Engineer: The target is a four helix bundle protein: MPFPFEKLDVYHRALSLVDEANKLSLTLKNNVPFSMLDQMNRAALSVPLNISEGCGRWGAKDHIHFFRISRGLVFELVPLIQILQKGGFINSITYQKIYGDLQAIAQMFTGLINSLERKLPVHAT

The starting nanobody, numbered sequentially along its chain, is: QVQLVESGGGLVQAGGSLRLSCAASGSIVRTYILGWYRQAPGKERELVAAITSGGSEIYADSVKGRFTISRDNAKNTVYLQMNSLKPEDTAVYYCNFQKPGGVRRRRSGYEYWGKGTPVTVSS

Here is the predicted structure of the unmutated complex.
């Protein structure tokens, strides 16, 4: 039986993002400081890990919390790839593909968060 | 701390084969990013083949179908099988192990390079 987070399309997109980040870091190793490439890989890896942590708790508030963390990590990757493009380290085609993937994943998180927020009880005060 | 030792290079005629080995002195884990790079005289070092932290294999277009990367976790060793060698494959070959940084503790990652093993492919 698969874990609950394995049913989410955004989880599988996040796994693909990890491979994309790894591939990019491997091709840029000569020209970009390791600390920047490591930050990119760390941020990418954190996305699916935070999805799974949120699903380890069954409350909607916990899911929302970890989806927001995951979306924030996707946002962190945007300036990293923009720095790489402005520095001439990645071409426009590569940039547009990764940017599009990040945008799509962020939109999936936003949709999930909004859906869960509609199910939350209203505070008494 | 990991030390990397490459072996298996040498002189081979075009069309021949070599298998490069990169032995690690410390344990390597499945999440390490493992790679082979090469540097020909007067050129920049380039990626040849790699295994991502998710286990995907990556190959440069110039070596696809001829080279195969693999790992043996019991021996802490990464291999590069090079078949149908061409003079253009002449280079010093380097292995690289990269440990991704800590996700939960935000610790920096590490990378390690071997000293290189020369490969010469004669026509």
């Amino acid at each position: 039986m698969p874990f609950p987070f394995e049913k989410l399309d955004v989880y599988h997109r996040a796994l693909s993002l990890v491979d994309e980040a790894n591939k990019l870091s491997l091709t840029l190793k000569n020209n970009v400081p390791f600390s920047m490439l490591d930050q990119m890989n760390r941020a990418a890896l954190s996305v699916p890990l935070n999805i799974s942590e949120g699903c380890g708790r069954w409350g909607a508030k916990d899911h929302i919390h970890f989806f927001r963390i995951s979306r924030g990590l996707v946002f962190e990757l945007v300036p990293l790839i923009q720095i790489l493009q402005k520095g001439g380290f990645i071409n426009s085609i590569t940039y547009q593909k990764i940017y599009g993937d990040l945008q799509a994943i962020a939109q999936m998180f936003t949709g999930l968060i909004n859906s869960l927020e509609r199910k939350l009880p209203v505070h008494a005060t | 701390q990991v030390q990397l030792v490459e072996s298996g290079g040498g002189l081979v005629q075009a069309g021949g084969s070599l298998r490069l080995s990169c032995a690690a002195s410390g344990s390597i884990v499945r999440t390490y990013i493992l790679g082979w790079y090469r540097q020909a005289p007067g050129k920049e070092r380039e990626l040849v083949a790699a295994i991502t932290s998710g286990g995907s294999e990556i190959y440069a277009d110039s070596v696809k179908g001829r080279f195969t990367i693999s790992r043996d976790n019991a021996k802490n060793t990464v291999y590069l099988q090079m078949n149908s060698l061409k003079p253009e494959d002449t280079a010093v070959y380097y292995c690289n192990f990269q440990k991704p940084g800590g996700v939960r503790r935000r610790r920096s990652g590490y990378e390690y390079w071997g000293k290189g093993t020369p490969v010469t492919v004669s026509s």

Analyst: Every structure and binding outcome here is computed, not measured.

Engineer: The first trial is G101R+V103I, in CDR3. G101 makes a backbone hydrogen bond to target D38, and V103 rests against target L45, S46 and L49. Does the pair compromise recognition?

Analyst: Yes, predicted recognition is badly compromised, and no reliable pose emerges. Arginine may crowd a place where the backbone approaches the helix, but either mutation could be responsible.

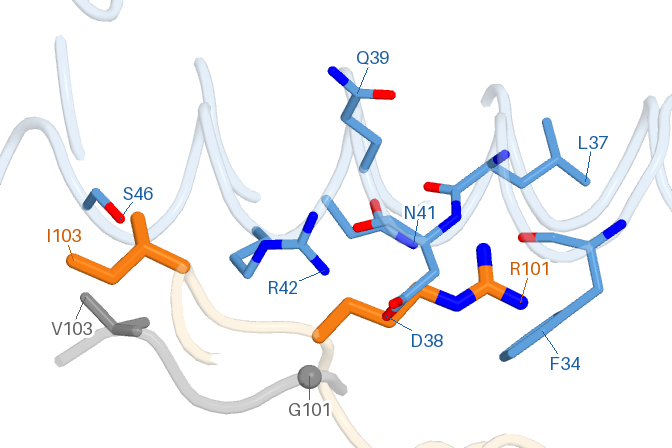
G101R+V103I overlaid on the parent's pose near target D38, R42 and S46, with old side chains gray, new ones orange and target residues blue. Each close-up shows one of several predicted models, with close polar atoms joined by dashes; the text counts only contacts that most of the models share.

Engineer: Next is Y110A+E111W. Y110 grazes target F34, while E111 lies against it and forms a salt bridge with target K29. Is this an improvement over the parent?

Analyst: No, it's predicted to be a large step backward, with no dependable placement. Tryptophan cannot replace the charge pairing with K29, a plausible cause, though position 110 also loses its ring.

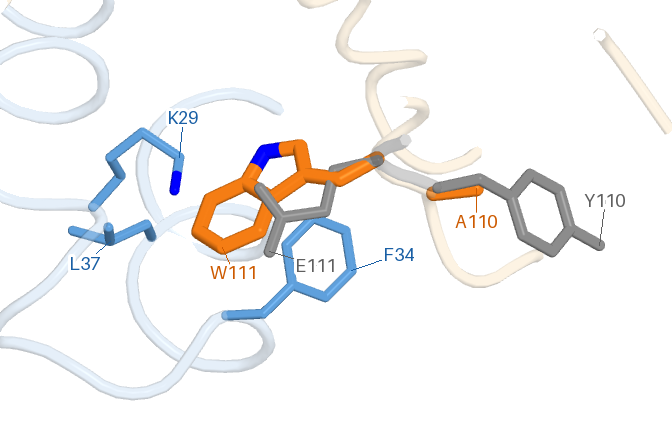
Y110A+E111W with target K29, F34 and L37.

Engineer: Does G102N+Y110L do anything to binding? G102 only brushes target R42, as Y110 does target F34.

Analyst: Yes, it strengthens predicted binding, and this becomes the parent. Both new residues remain marginal, while binder V103 picks up packing against R42. The loop may settle differently, but the contacts explain little.

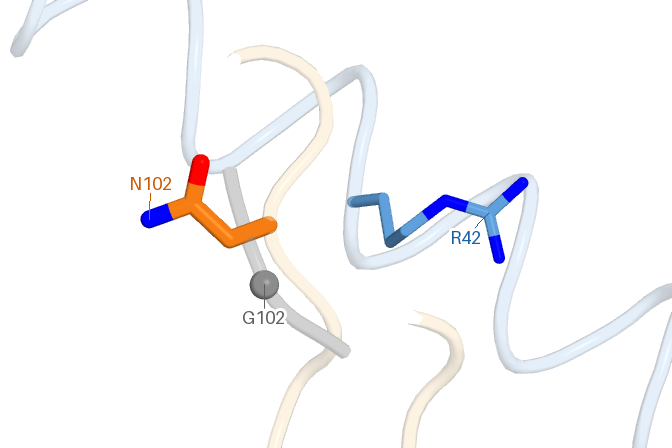
G102N beside target R42.

Engineer: Say we engineer in I33N+G109Y. I33, in CDR1, sits against target N22 and L26, and the G109 backbone hydrogen-bonds to target D38. Gain, loss or no real change?

Analyst: A large predicted loss, without a trustworthy pose. Asparagine is a poor partner for leucine, and tyrosine may not fit where glycine does. Either could be enough.

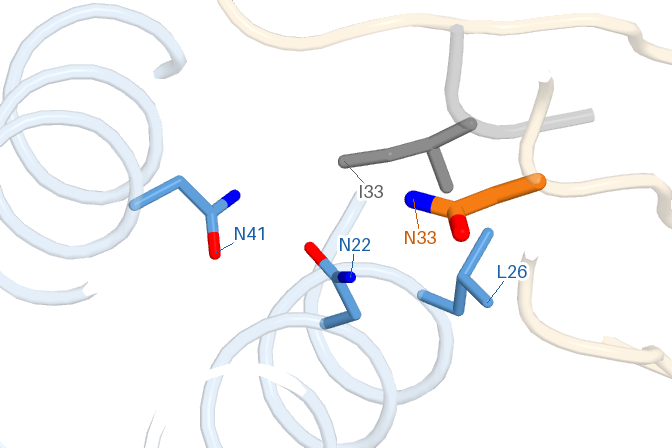
I33N with target N22, L26 and N41.

Engineer: In CDR3, K99 has no lasting target contact, R104 forms a salt bridge with target E53, and S108 skims target D38 and R42. Does K99A+R104P+S108G compromise recognition?

Analyst: Yes, severely in the prediction, leaving the pose uncertain. The bridging charge is gone, but proline and glycine also alter backbone flexibility, so the cause is unresolved.

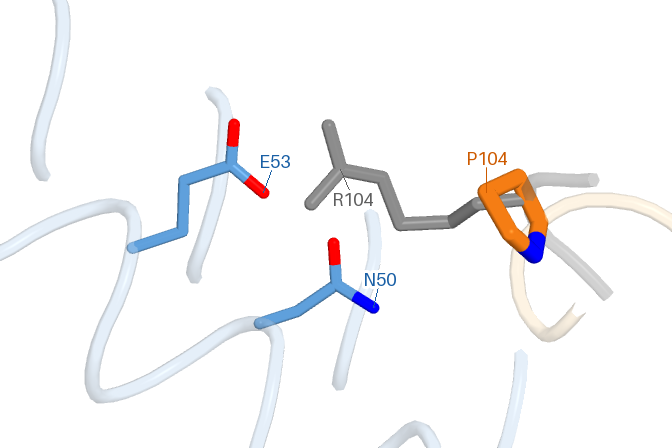
R104P with target N50 and E53.

Engineer: What about Q98Y+P100Y+R104P? Q98 leans on target F34, P100 just reaches target D38 and L45, and R104 pairs with target E53. Is it an improvement?

Analyst: Yes, a predicted improvement, and the new parent. Y98 packs against F34, D38 and target N41, and hydrogen-bonds to D38. Y100 lies along target N41, R42 and L45, and hydrogen-bonds to target N22. Tyrosine plausibly suits this mixed surface by offering both a ring and a hydroxyl.

P104 has no stable contact, so the E53 salt bridge is dispensable here. Binder G101 loses its bond to D38, and binder V103 trades packing on R42 for L45.

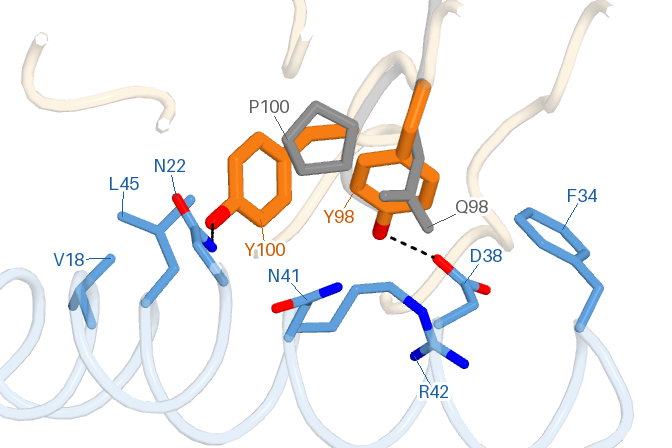
Q98Y and P100Y with target N22, F34, D38, N41, R42 and L45.

Engineer: Does T52H+N96Y+S108N do anything to binding? T52, in CDR2, hydrogen-bonds to target D19 and nestles against it and target N22 and K23. N96 touches target K29, and S108 grazes target D38 and R42.

Analyst: Yes, it weakens predicted binding, so the parent stays. Y96 adds packing on target L26 and N108 bonds to R42, but H52 keeps only the packing. Hydrogen bonds also vanish between binder S56 and D19, the binder S53 backbone and N22, and the binder R45 side chain and target N30. The bulkier residues may displace the binder from its polar partners.

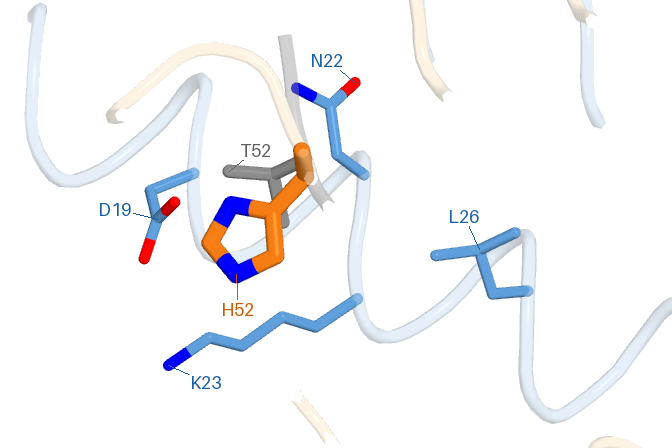
T52H with target D19, N22, K23 and L26.

Engineer: Say we introduce N102G+V103P. N102 has no persistent contact, and V103 lies against target L45, S46 and L49. Gain, loss or no real change?

Analyst: A predicted gain, and both are carried forward. Neither new residue holds a contact with the target, so contacts don't account for it. Glycine followed by prolines at 103 and 104 might favor a suitable loop shape.

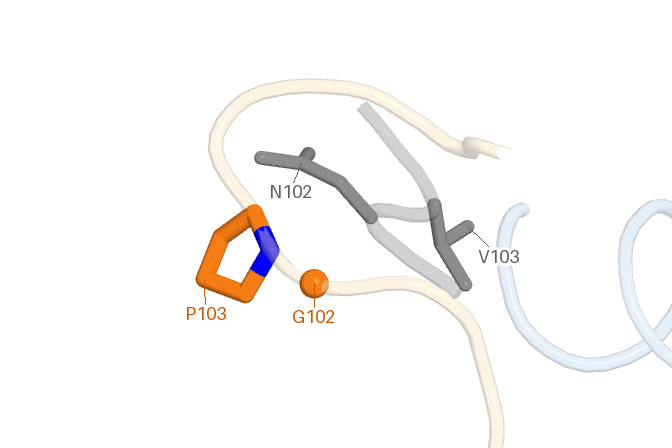
N102G+V103P, with the old binder overlaid on the new pose and no target residue near enough to draw.

Engineer: Y100 bonds to target N22 and packs against target N41, R42 and L45, while R106 only brushes R42. Does Y100F+R106D compromise recognition?

Analyst: Yes, the predicted damage is large. F100 keeps N41 and L45 but loses the N22 bond and the R42 packing, while D106 stays peripheral. That suggests the hydroxyl matters, although the charge reversal at 106 may contribute.

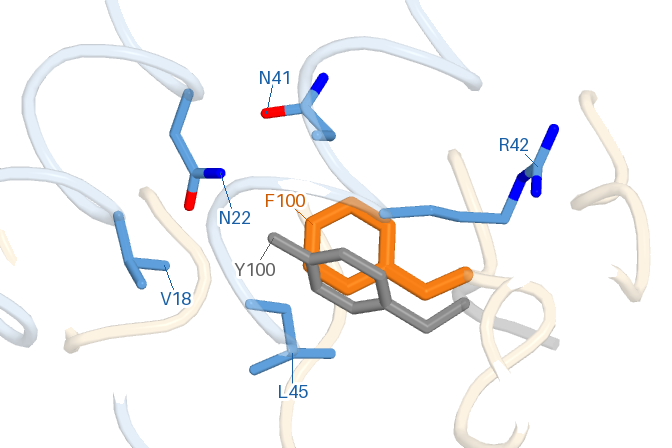
Y100F with target N22, N41, R42 and L45.

Engineer: Is Y98Q+S108G an improvement? Y98 covers target F34, D38 and N41 and bonds to D38, while S108 skims D38 and target R42.

Analyst: No, it's a major step backward in the prediction, with no convincing pose. Glutamine served in earlier parents but lacks the ring's broad surface. S108G has now appeared in two heavy losses, so it is also suspect.

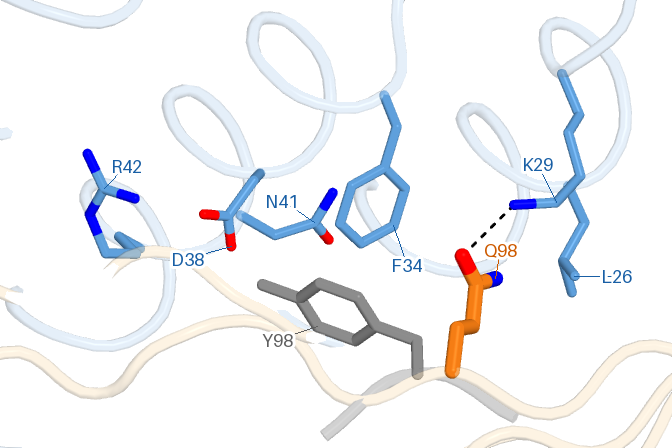
Y98Q with target F34, D38, N41 and R42.

Engineer: Does R107Q+G109L do anything to binding? R107 grazes target R42, and G109 has its backbone bond to target D38.

Analyst: Yes, it greatly weakens predicted binding, and the placement becomes unreliable. Glycine can adopt backbone angles that leucine disfavors, which may be needed here, though R107Q isn't cleared.

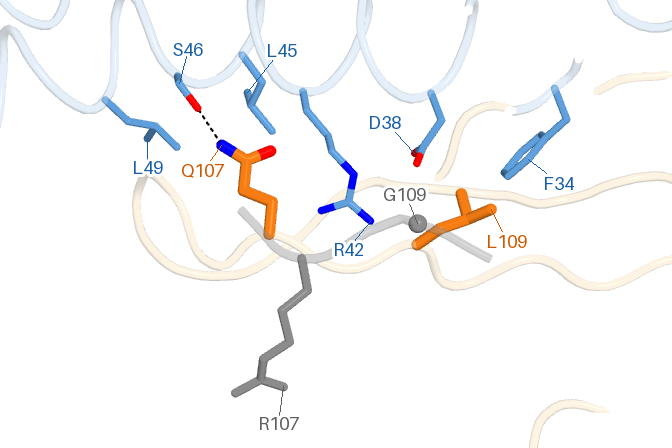
R107Q+G109L with target F34, D38, R42 and L45.

Engineer: Say we make T52D+Y98V+G109S. T52 bonds to target D19, Y98 spans target F34, D38 and N41, and G109 bonds to D38. Gain, loss or no real change?

Analyst: A heavy predicted loss, with no settled pose. Aspartate could repel D19, valine lacks tyrosine's reach and hydroxyl, and serine may constrain the loop. Their effects can't be separated.

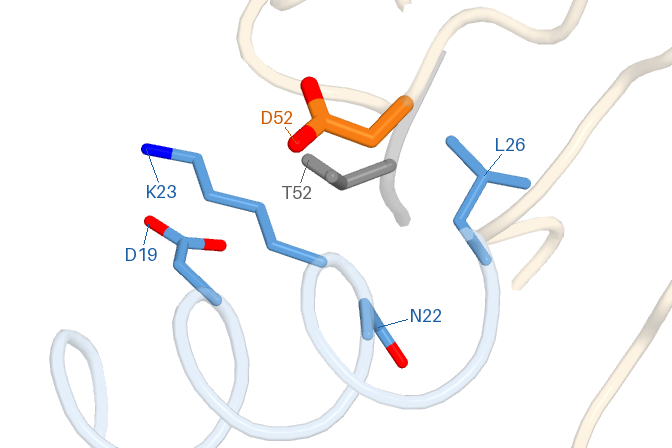
T52D with target D19, N22, K23 and L26.

Engineer: Does S108D+G109N compromise recognition? S108 sits at the fringe of target D38 and R42, and the G109 backbone bonds to D38.

Analyst: Yes, predicted recognition falls sharply, and no pose is dependable. Even asparagine, which often tolerates glycine-like angles, accompanies a loss at 109. The added acid near D38 could also be to blame.

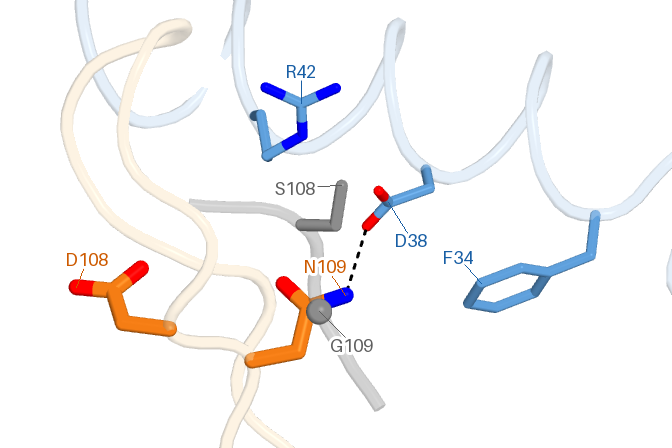
S108D+G109N with target F34, D38 and R42.

Engineer: I33 rests on target N22 and L26, and E111 pairs with target K29 and touches target F34. Is I33N+E111D an improvement?

Analyst: No, it's predicted to be far worse, with an uncertain pose. Aspartate keeps the charge but may be too short for K29, and I33N again removes a hydrophobic partner for L26.

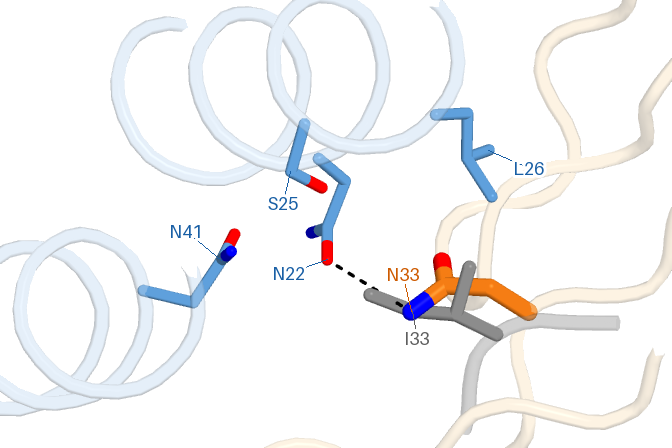
I33N with target N22, S25, L26 and N41.

Engineer: Does N96K+Y100R do anything to binding? N96 lies against target K29, while Y100 bonds to target N22 and covers target N41, R42 and L45.

Analyst: Yes, it weakens modelled binding drastically, leaving no credible pose. Each mutation puts a positive charge by a positive target residue, K29 or R42, so repulsion is plausible, along with the loss of the ring.

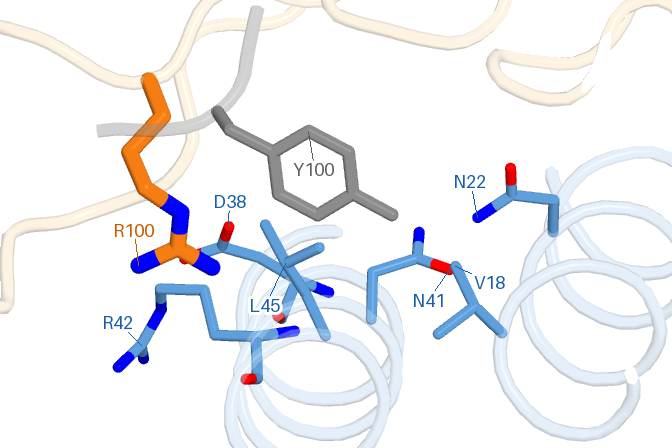
Y100R overlaid on the parent's pose, with target N22, N41, R42 and L45.

Engineer: Say we try N96L+R107S. N96 touches target K29, and R107 brushes target R42. Gain, loss or no real change?

Analyst: A large predicted loss. L96 still meets K29, and S107 grazes R42 and target D38. Binder Y100 loses its packing on R42, hinting at a shifted loop, but so small a change hardly explains the drop.

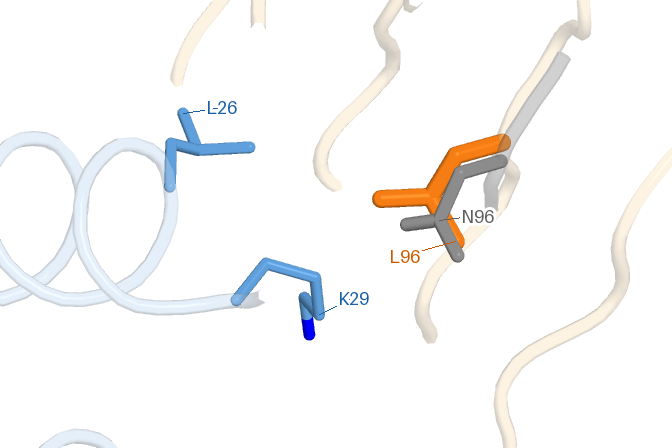
N96L with target L26 and K29.

Engineer: Does I33R+S56D+G109E compromise recognition? I33 sits on target N22 and L26, S56 in CDR2 bonds to target D19, and G109 bonds to target D38.

Analyst: Yes, it's predicted to be badly compromised, with no reliable placement. Arginine brings charge to the L26 patch, and the new acids replace partners of acidic target residues. Any of these could hurt.

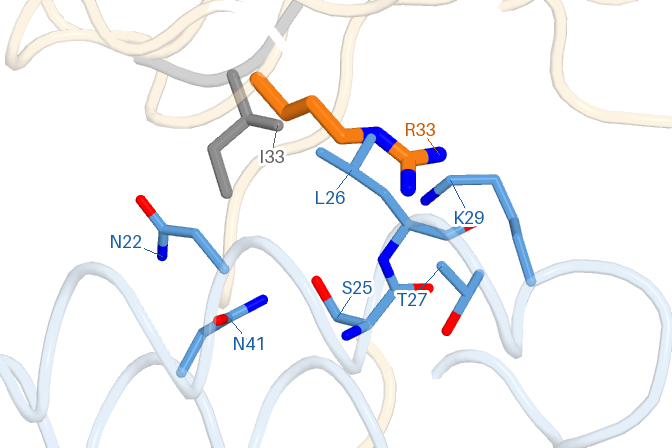
I33R overlaid on the parent's pose, with target N22, L26 and K29.

Engineer: Which design is best overall?

Analyst: The parent from trial 8, carrying Q98Y+P100Y+V103P+R104P+Y110L, with position 102 back to glycine. Its interface is confidently modelled, and it is predicted to bind far better than the start: QVQLVESGGGLVQAGGSLRLSCAASGSIVRTYILGWYRQAPGKERELVAAITSGGSEIYADSVKGRFTISRDNAKNTVYLQMNSLKPEDTAVYYCNFYKYGGPPRRRSGLEYWGKGTPVTVSS

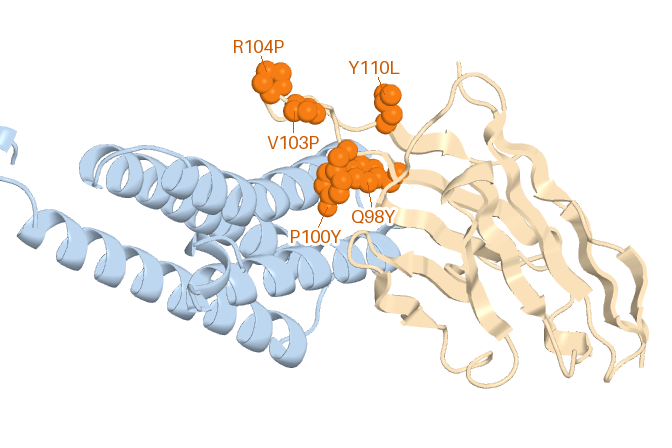
The final complex, with the target pale blue, the binder pale orange and side chains that differ from the start as orange spheres.

Engineer: So what does this target want from a binder?

Analyst: The predictions favor hydrophobic cover for target L26, supplied by binder I33, L47, A50 and I58, with binder Y37 bonding to its backbone. Target D19 and N22 suit small hydroxyl residues, binder T52, S53 and S56. Target K29 is enclosed by binder Y37, N96 and W113 and paired with glutamate at 111, while the binder R45 backbone bonds to target N30.

Along target F34, D38, N41, R42 and L45, they favor tyrosines at binder 98 and 100, hydrogen-bonding to D38 and N22 respectively. They also favor glycine at 109 for its backbone bond to D38, as every variant replacing it fares far worse. The CDR3 stretch from 102 to 104 needs no direct contact and accepts glycine and prolines.

They disfavor polar or charged residues at binder 33, acids facing target D19 or D38, positive charges facing target K29 or R42, and extra bulk at binder 52 and 96. Since the mutations all come in combinations, these preferences remain inferences.